An antibody Fv against a Rhodospirillaceae N-acetyltransferase

The starting design is an Fv that sits across strands and loops of an N-acetyltransferase from a Rhodospirillaceae bacterium, possibly a single domain of it.

Target: MDDTTIRVINDDTVVIANDNTTIGYATFEKASGTLSYIFVNPAFRRRGYGARLLAASEKEAKKPLKPAEPISPLGRKFFSIIAKV

Starting design: VH: DVQLQESGPSLVKPSQTLSLTCSVTGDSITRWMWSWIRKFPGNRLEYMGFVNARGRTYYNPSLKSRISITRDTSKNQYYLDLNSVTTEDTATYYCANFFDPYWGQGTLVTVSA VL: DIVLTQSPATLSVTPGNSVSLSCRASQSVSSNLHWYQQKSHESPRLLIKYASIRLSGIPSRFSGSGSGTDFTLSINSVETEDFGMYFCQQLKSSNRTFGGGTKLEIK

Here is the predicted structure of the unmutated complex.
Amino acid sequence: MDDTTIRVINDDTVVIANDNTTIGYATFEKASGTLSYIFVNPAFRRRGYGARLLAASEKEAKKPLKPAEPISPLGRKFFSIIAKV
Amino acid sequence: DVQLQESGPSLVKPSQTLSLTCSVTGDSITRWMWSWIRKFPGNRLEYMGFVNARGRTYYNPSLKSRISITRDTSKNQYYLDLNSVTTEDTATYYCANFFDPYWGQGTLVTVSA
Amino acid sequence: DIVLTQSPATLSVTPGNSVSLSCRASQSVSSNLHWYQQKSHESPRLLIKYASIRLSGIPSRFSGSGSGTDFTLSINSVETEDFGMYFCQQLKSSNRTFGGGTKLEIK
Repeated sequence: MDDTTIRVINDDTVVIANDNTTIGYATFEKASGTLSYIFVNPAFRRRGYGARLLAASEKEAKKPLKPAEPISPLGRKFFSIIAKV
Repeated sequence: DVQLQESGPSLVKPSQTLSLTCSVTGDSITRWMWSWIRKFPGNRLEYMGFVNARGRTYYNPSLKSRISITRDTSKNQYYLDLNSVTTEDTATYYCANFFDPYWGQGTLVTVSA
Repeated sequence: DIVLTQSPATLSVTPGNSVSLSCRASQSVSSNLHWYQQKSHESPRLLIKYASIRLSGIPSRFSGSGSGTDFTLSINSVETEDFGMYFCQQLKSSNRTFGGGTKLEIK
């Protein structure tokens, strides 16, 4: 059974976790329309969790989100990958 | 696995600054958010605040004028400073991972003359 | 701030009986509620995350239920090792307040 869940906490943080650990999270600023940080545990990377975190953050913000400046190296790599088909 | 350990003085005089260190092993503090929590005599818990992955902080409004949470990423440590303490700040202080159930063992800090 | 009210403050139980501990939030926290156990001289131990998800290694006699404002931690067939303090914590807001606790003690 897939027991990963996506939840919004702290009014500004999306978390994806299984029963035992946090897989990744993202923080967003609704007013400015920005995704201020995104992280996926290295053991879970390249499985679509980053895209799910962004999508859930945009759903909660009710608007598209762009990376906050300055963009971390990991954040820049993440957004460049998502922009491709 | 992630481990956290509090360290610092066990006795602080009123009006001084209470300063504690949390040493983290098993992961980089730059990847997660990290909290300070305290437990008063009488078993009351108070969330004090956190530092996020970019070094930004949140503070409990009841402490905002007196609290500072900082970090040193090269030492993988984060810190609590609580200014102008009184005897009512006597508590066991814990550092903890914001997301998962990794708590330090706690350190009792007594504030007395 | 979101206030969490735990009841009862003290719960006396004979081992082998079942109990329920209540946590009520002053506003909806959805399912963003954790339950902790704390025994004397120990750090808090997370039992249930997000209202109903029992952590690995936690005995199956512990379960959590509820959403919104009313939450329950259930302990079926209490064992002597279960006595101690129980706290709820909300994660809805950045000020992640705790309830006042319920002391579970031997009757």

Numbering is sequential along each chain. Binder residues are marked VH or VL, and unmarked ones are the target's. All structures are computed, and each replacement's effect is inferred from the predicted interface rather than measured.

VH CDR1 and CDR2 cover the aromatic strand residues Y25, Y37 and F39. In CDR3, VH F99 lies against T13, V15, T22 and Y25, while VH D100 hydrogen bonds to T21 and T22. VL follows the stretch from R7 to D11 and reaches the N18–D19 loop. This design is the first lead.

1. VH F50M and VL L91T alter a phenylalanine that grazes N10 and a leucine that rests on I9 and pairs backbones with N10. When they are introduced, the predicted complex is weaker. No reliable pose emerges, so the cause is unclear, and the lead stands.

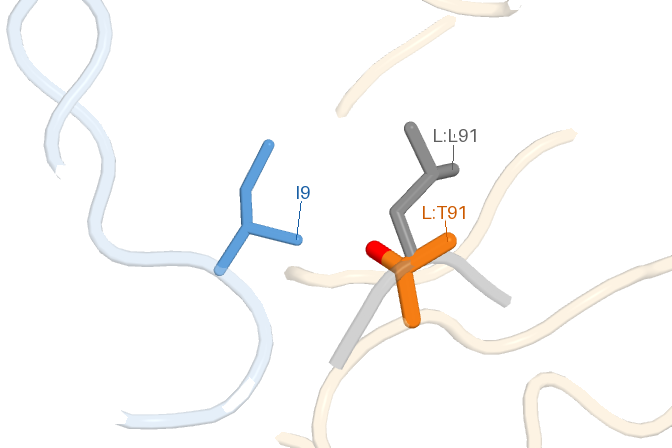
VL L91T beside I9, with the old side chain gray, the new one orange and target residues blue. The close-ups each come from a single predicted structure, whose polar contacts are dashed; some don't hold up in repeat predictions, and the text doesn't count them.

2. VH T30S changes a residue whose backbone hydrogen bonds to Y37, and VL R96Q one that only brushes N10. The model suggests tighter binding, and this becomes the current lead. VL Q96 hydrogen bonds to N10, VH F50 settles against N10, and VL S94 gains hydrogen bonds to D11. The VH 30 bond and VL K92's salt bridge to D11 are lost. A smaller, neutral amide may let this loop seat better, though neither replacement is tested alone.

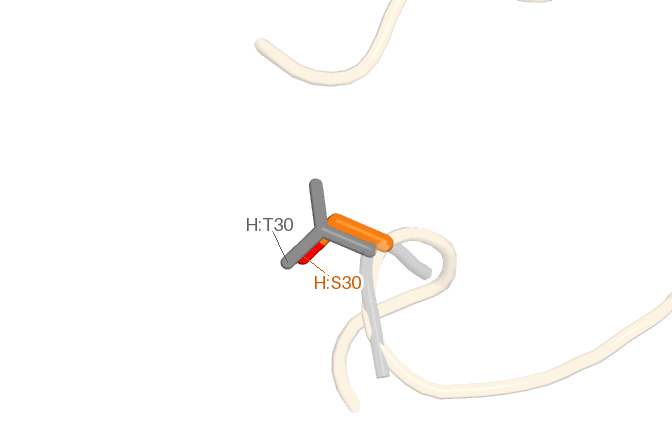
VH T30S, with no target residue close enough to draw.

3. VH R54N replaces an arginine that lies on Y37 and bonds to the S36 and P70 backbones, and VL Y50E a tyrosine set against R7. Predicted affinity falls sharply, with no dependable pose. Both sites probably miss the packing surface of the larger residue.

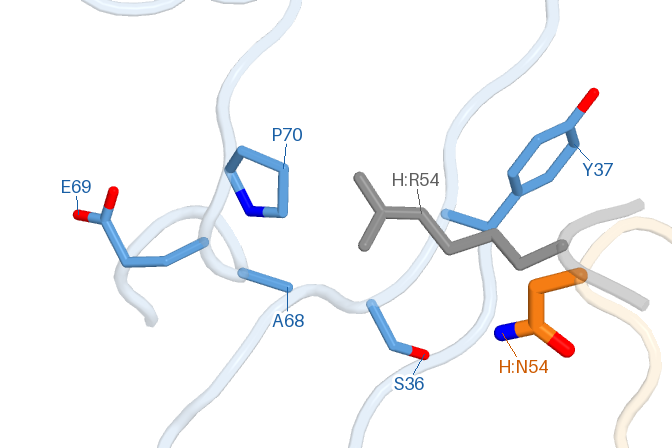
VH R54N near S36, Y37 and P70.

4. VH R54M changes the same arginine, and VL L91R the leucine on I9. The pair gives little change in predicted binding, and the lead stays. Methionine contacts S36 and Y37, suggesting that packing can stand in for the arginine's hydrogen bonds. VL R91 keeps the backbone bond to N10 but leaves I9, which VL Y50 now touches.

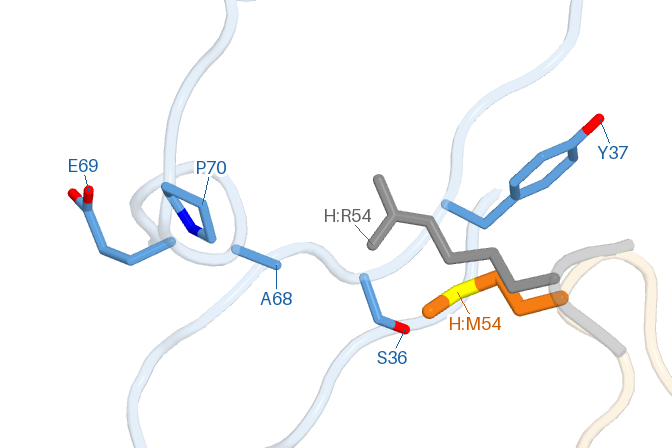
VH R54M near S36, Y37 and P70.

5. VH M33I alters a contact with Y25, and VL Y50D the ring against R7. Together they compromise predicted affinity. Isoleucine still meets Y25 and aspartate forms a salt bridge with R7, but VH F99 and VH D100 lose contacts with T22, and VL K49 its bond to the D19 backbone. The new charge pair apparently cannot offset those losses.

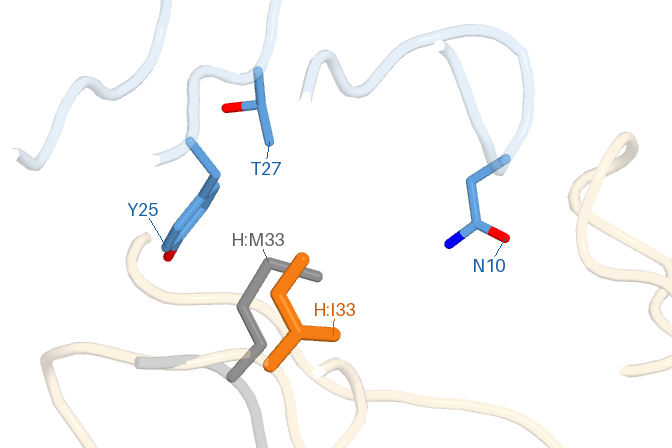
VH M33I near N10, Y25 and T27.

6. VH R31Y replaces an arginine that leans on F39 and bonds through its backbone to Y25, and VL S93T a serine at the fringe of N10 and D11. The predicted effect is favorable, and both are carried forward. Tyrosine keeps both contacts, and threonine now presses against D11. A ring plausibly suits the aromatic patch, although the added methyl could equally contribute.

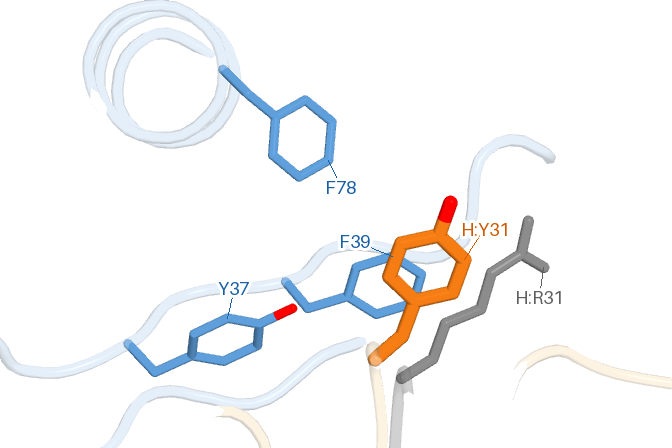
VH R31Y near Y37, F39 and F78.

7. VH Y31V removes that ring from F39, and VH F99L changes the phenylalanine now touching I9, T13, V15, T22 and Y25. With both introduced, the predicted complex is much weaker and its pose uncertain. Smaller aliphatic side chains probably leave these surfaces underfilled.

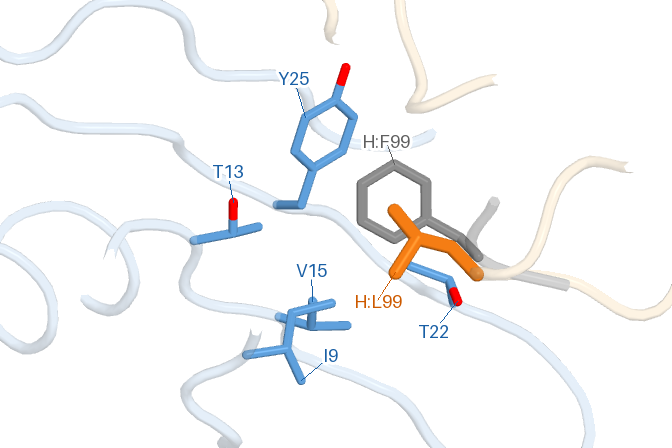
VH F99L among I9, T13, V15, T22 and Y25.

8. VH A53S adds a hydroxyl to the alanine against Y37, while VH F99G deletes the central phenylalanine's side chain. Modeling suggests far looser binding and cannot place the Fv convincingly. A cavity at VH 99 is the likely explanation, though the serine may share the cost.

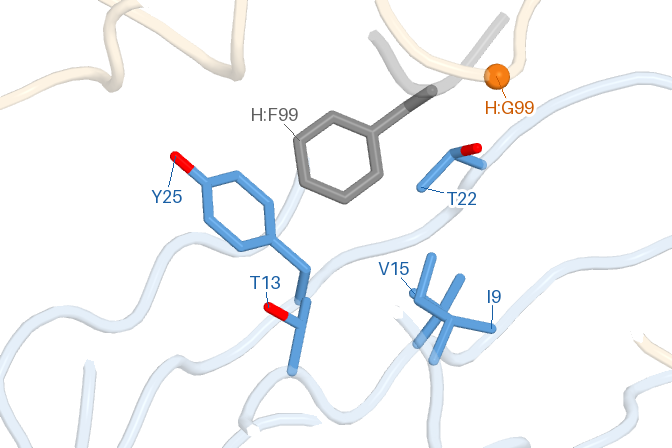
VH F99G laid onto the earlier pose, with I9, T13, V15, T22 and Y25.

9. VH Y31L and VH W32K replace neighboring rings, the tyrosine on F39 and a tryptophan spanning T22, Y25 and F39. Expected affinity drops steeply. Leucine preserves the tyrosine's contacts, but lysine reaches only F39, while VH F99 loses T22 and VH D100 its bond to T21. This points toward the broad indole as a support for the surrounding interface.

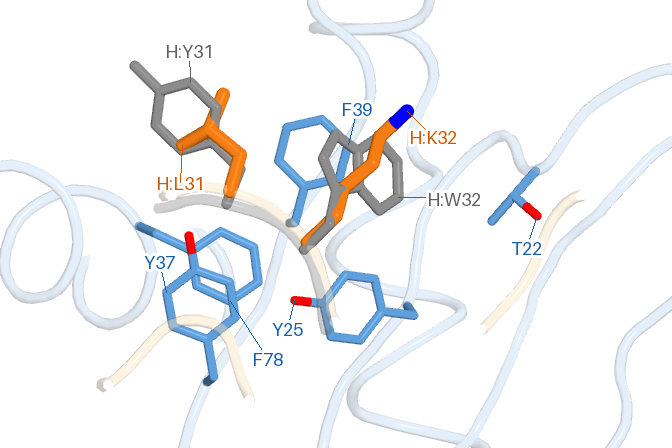
VH Y31L and VH W32K near T22, Y25, Y37 and F39.

10. VH Y31N changes the tyrosine on F39, and VL Q96F a glutamine that by now only skims N10. The result is a much poorer predicted binder, without a trustworthy pose. Either a lost ring at the aromatic patch or added bulk beside the polar loop could be responsible.

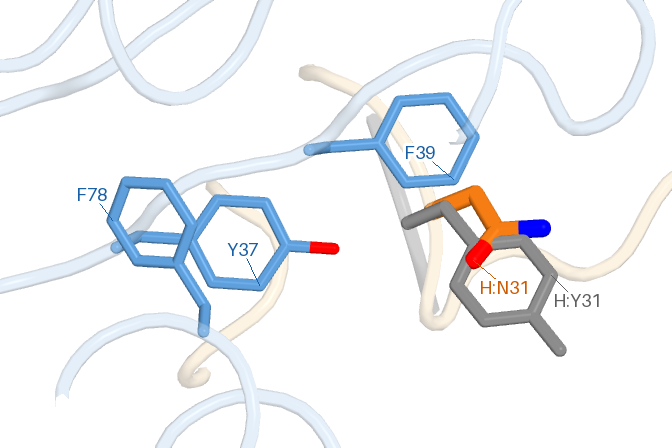
VH Y31N near Y37, F39 and F78.

11. VL Y50V replaces the ring on R7, and VL S94T a serine that touches N10 and hydrogen bonds to D11. The pair severely compromises predicted affinity, leaving the pose unresolved. Valine may cover R7 poorly, or threonine's methyl may crowd the loop.

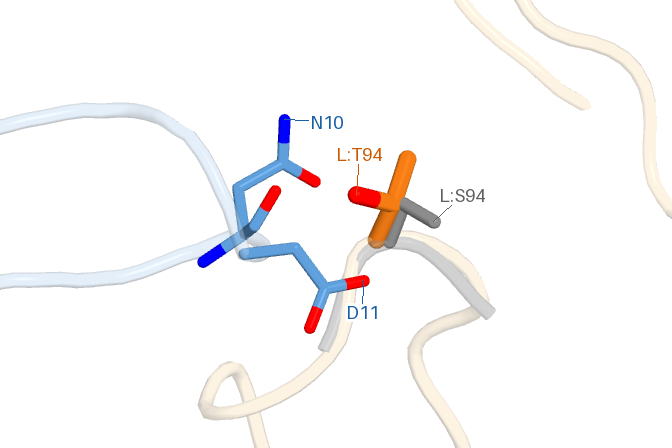
VL S94T laid onto the earlier pose, with N10 and D11.

12. VH F99Q alters the ring over V15 and Y25, and VL L91A shortens the leucine on I9. The computed effect is strongly detrimental, and no credible pose remains. Like leucine and glycine, glutamine probably cannot fill the phenylalanine's largely nonpolar seat.

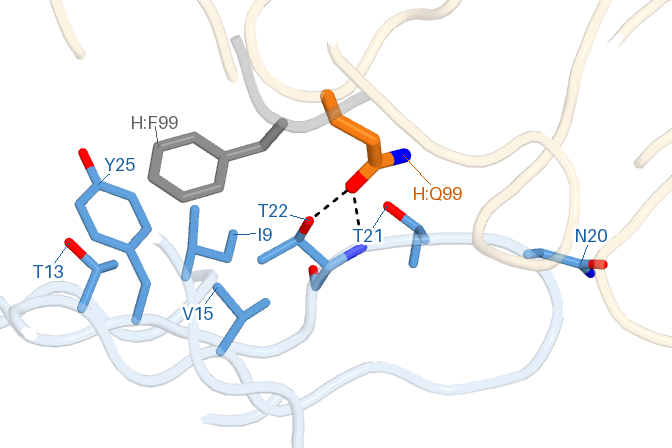
VH F99Q among V15, T22, Y25 and their neighbors.

13. VH A53R enlarges the alanine against Y37, and VH F98Y adds a hydroxyl to a ring on N10. When both are introduced, the modeled complex is far weaker, with no settled geometry. Either site may lack room for the extra atoms.

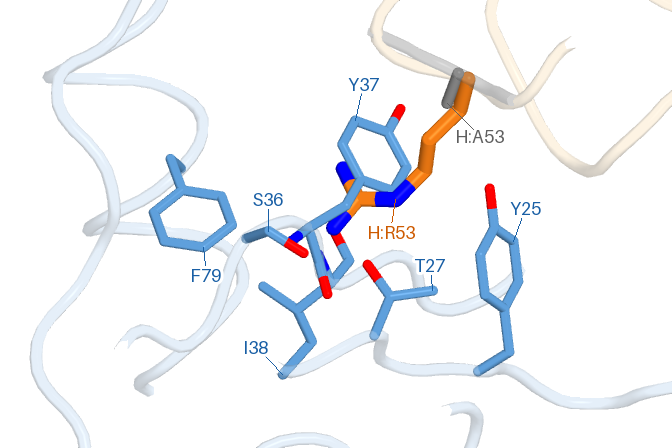
VH A53R laid onto the earlier pose, near Y25, S36 and Y37.

14. VH D100Q replaces the aspartate bonded to T21 and T22, and VL T93N the threonine against D11. The model suggests much looser binding and offers no firm pose. A short carboxylate is well suited to accepting bonds from threonine hydroxyls and backbone, which a longer, neutral amide may not reproduce.

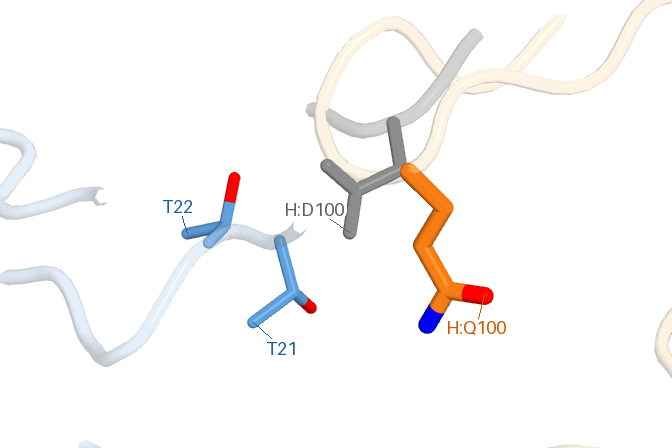
VH D100Q beside T21 and T22.

15. VH S30G trims a serine that hardly reaches Y37, and VL L91V shortens the leucine on I9. Predicted affinity holds about steady, and the lead is unchanged. Glycine stays peripheral, while valine loses I9 but retains the backbone bond to N10. As with arginine at VL 91, side-chain contact with I9 seems dispensable.

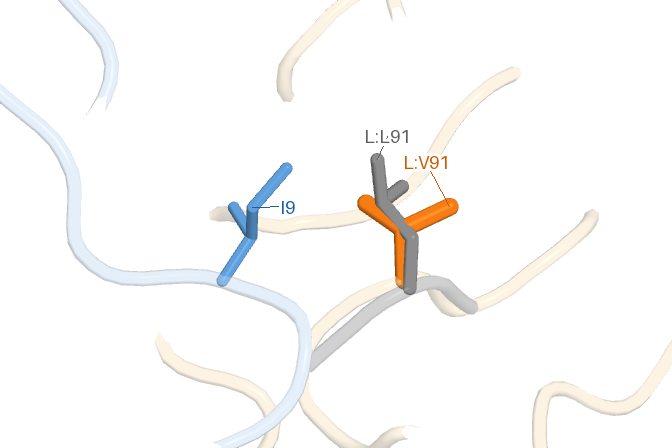
VL L91V beside I9.

16. VH R54L replaces the arginine on Y37, still bonded to the S36 backbone, and VL I53V trims an isoleucine against D19. This gives a better predicted binder and a new lead. Leucine keeps Y37 without the hydrogen bond, and valine keeps D19. Nonpolar packing seems sufficient at VH 54, as with methionine, but the contacts do not explain the gain.

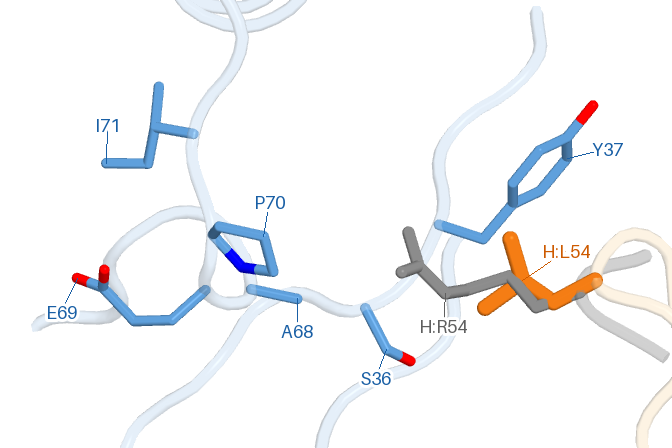
VH R54L near S36, Y37 and P70.

17. VH A53P changes the alanine on Y37, and VL Q96R restores arginine at the edge of N10. The pair badly compromises predicted affinity. Proline still touches Y37 and VL K92 regains its salt bridge, but VH F50 leaves N10, VL N32 leaves I9, and VL S94 loses its backbone bond to D11. This partly reverses design 2, implicating the arginine, though proline may also strain its loop.

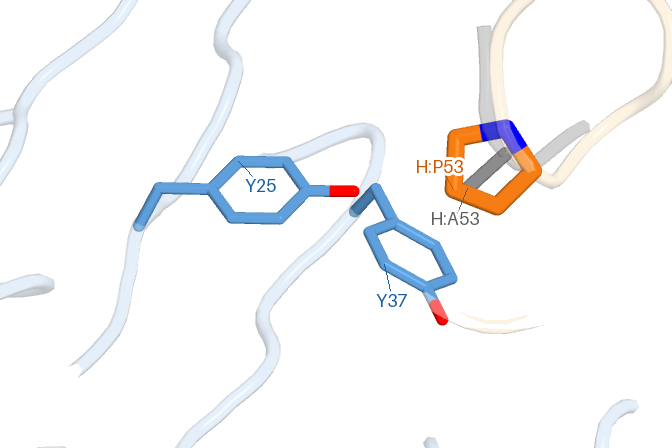
VH A53P near Y25 and Y37.

18. VL L91F enlarges the leucine on I9, and VL T93E replaces the threonine against D11. The predicted effect is roughly neutral, so neither is kept. Phenylalanine retains the I9 and N10 contacts, while glutamate puts a like charge near D11. VL S94 shifts its hydrogen bonds from D11 to N10, which may help absorb the repulsion.

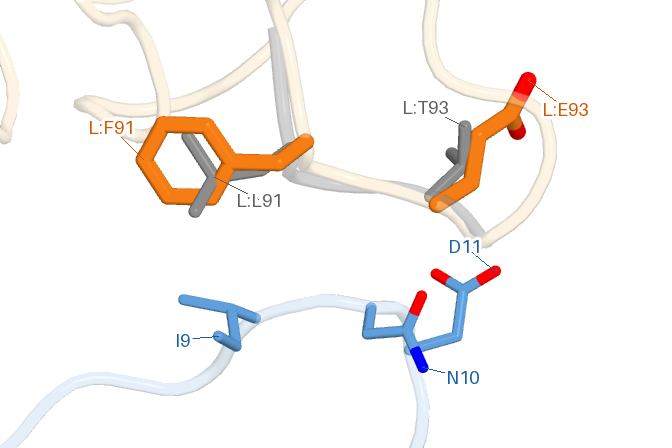
VL L91F and VL T93E near I9, N10 and D11.

The best design overall is design 16, carrying VH T30S, R31Y and R54L with VL I53V, S93T and R96Q. Its modeled interface is confident, and it is predicted to bind far better than the start.

Final design: VH: DVQLQESGPSLVKPSQTLSLTCSVTGDSISYWMWSWIRKFPGNRLEYMGFVNALGRTYYNPSLKSRISITRDTSKNQYYLDLNSVTTEDTATYYCANFFDPYWGQGTLVTVSA VL: DIVLTQSPATLSVTPGNSVSLSCRASQSVSSNLHWYQQKSHESPRLLIKYASVRLSGIPSRFSGSGSGTDFTLSINSVETEDFGMYFCQQLKTSNQTFGGGTKLEIK

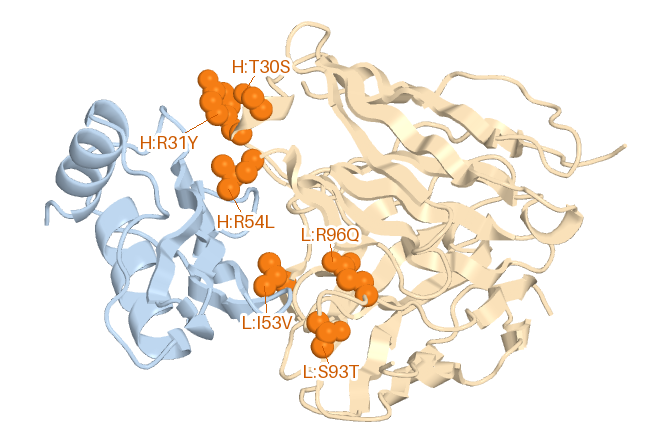
The whole final complex, with the target pale blue, the binder pale orange and side chains changed from the start as orange spheres.

Because replacements come in pairs, each position's preference is an inference. The predictions favor an aromatic core, with VH Y31 and VH W32 over Y25 and F39, and VH F99 across T13, V15, T22 and Y25. Beside it, they favor VH D100 for bonding to T21 and T22. Y37 appears best served by alanine at VH 53 and a sizable nonpolar residue at VH 54, and R7 by tyrosine at VL 50. The N10–D11 loop suits backbone pairing with VL 91 and VL 92, small hydroxyl side chains at VL 93 and VL 94, and glutamine at VL 96. VL 91 accepts several side chains, and VH 30 can be very small.

The predictions argue against shrinking the core rings, enlarging VH 53, putting arginine or phenylalanine at VL 96, or trading VL Y50 for an acid. On this surface, they favor close packing and well-placed hydrogen bonds over added salt bridges.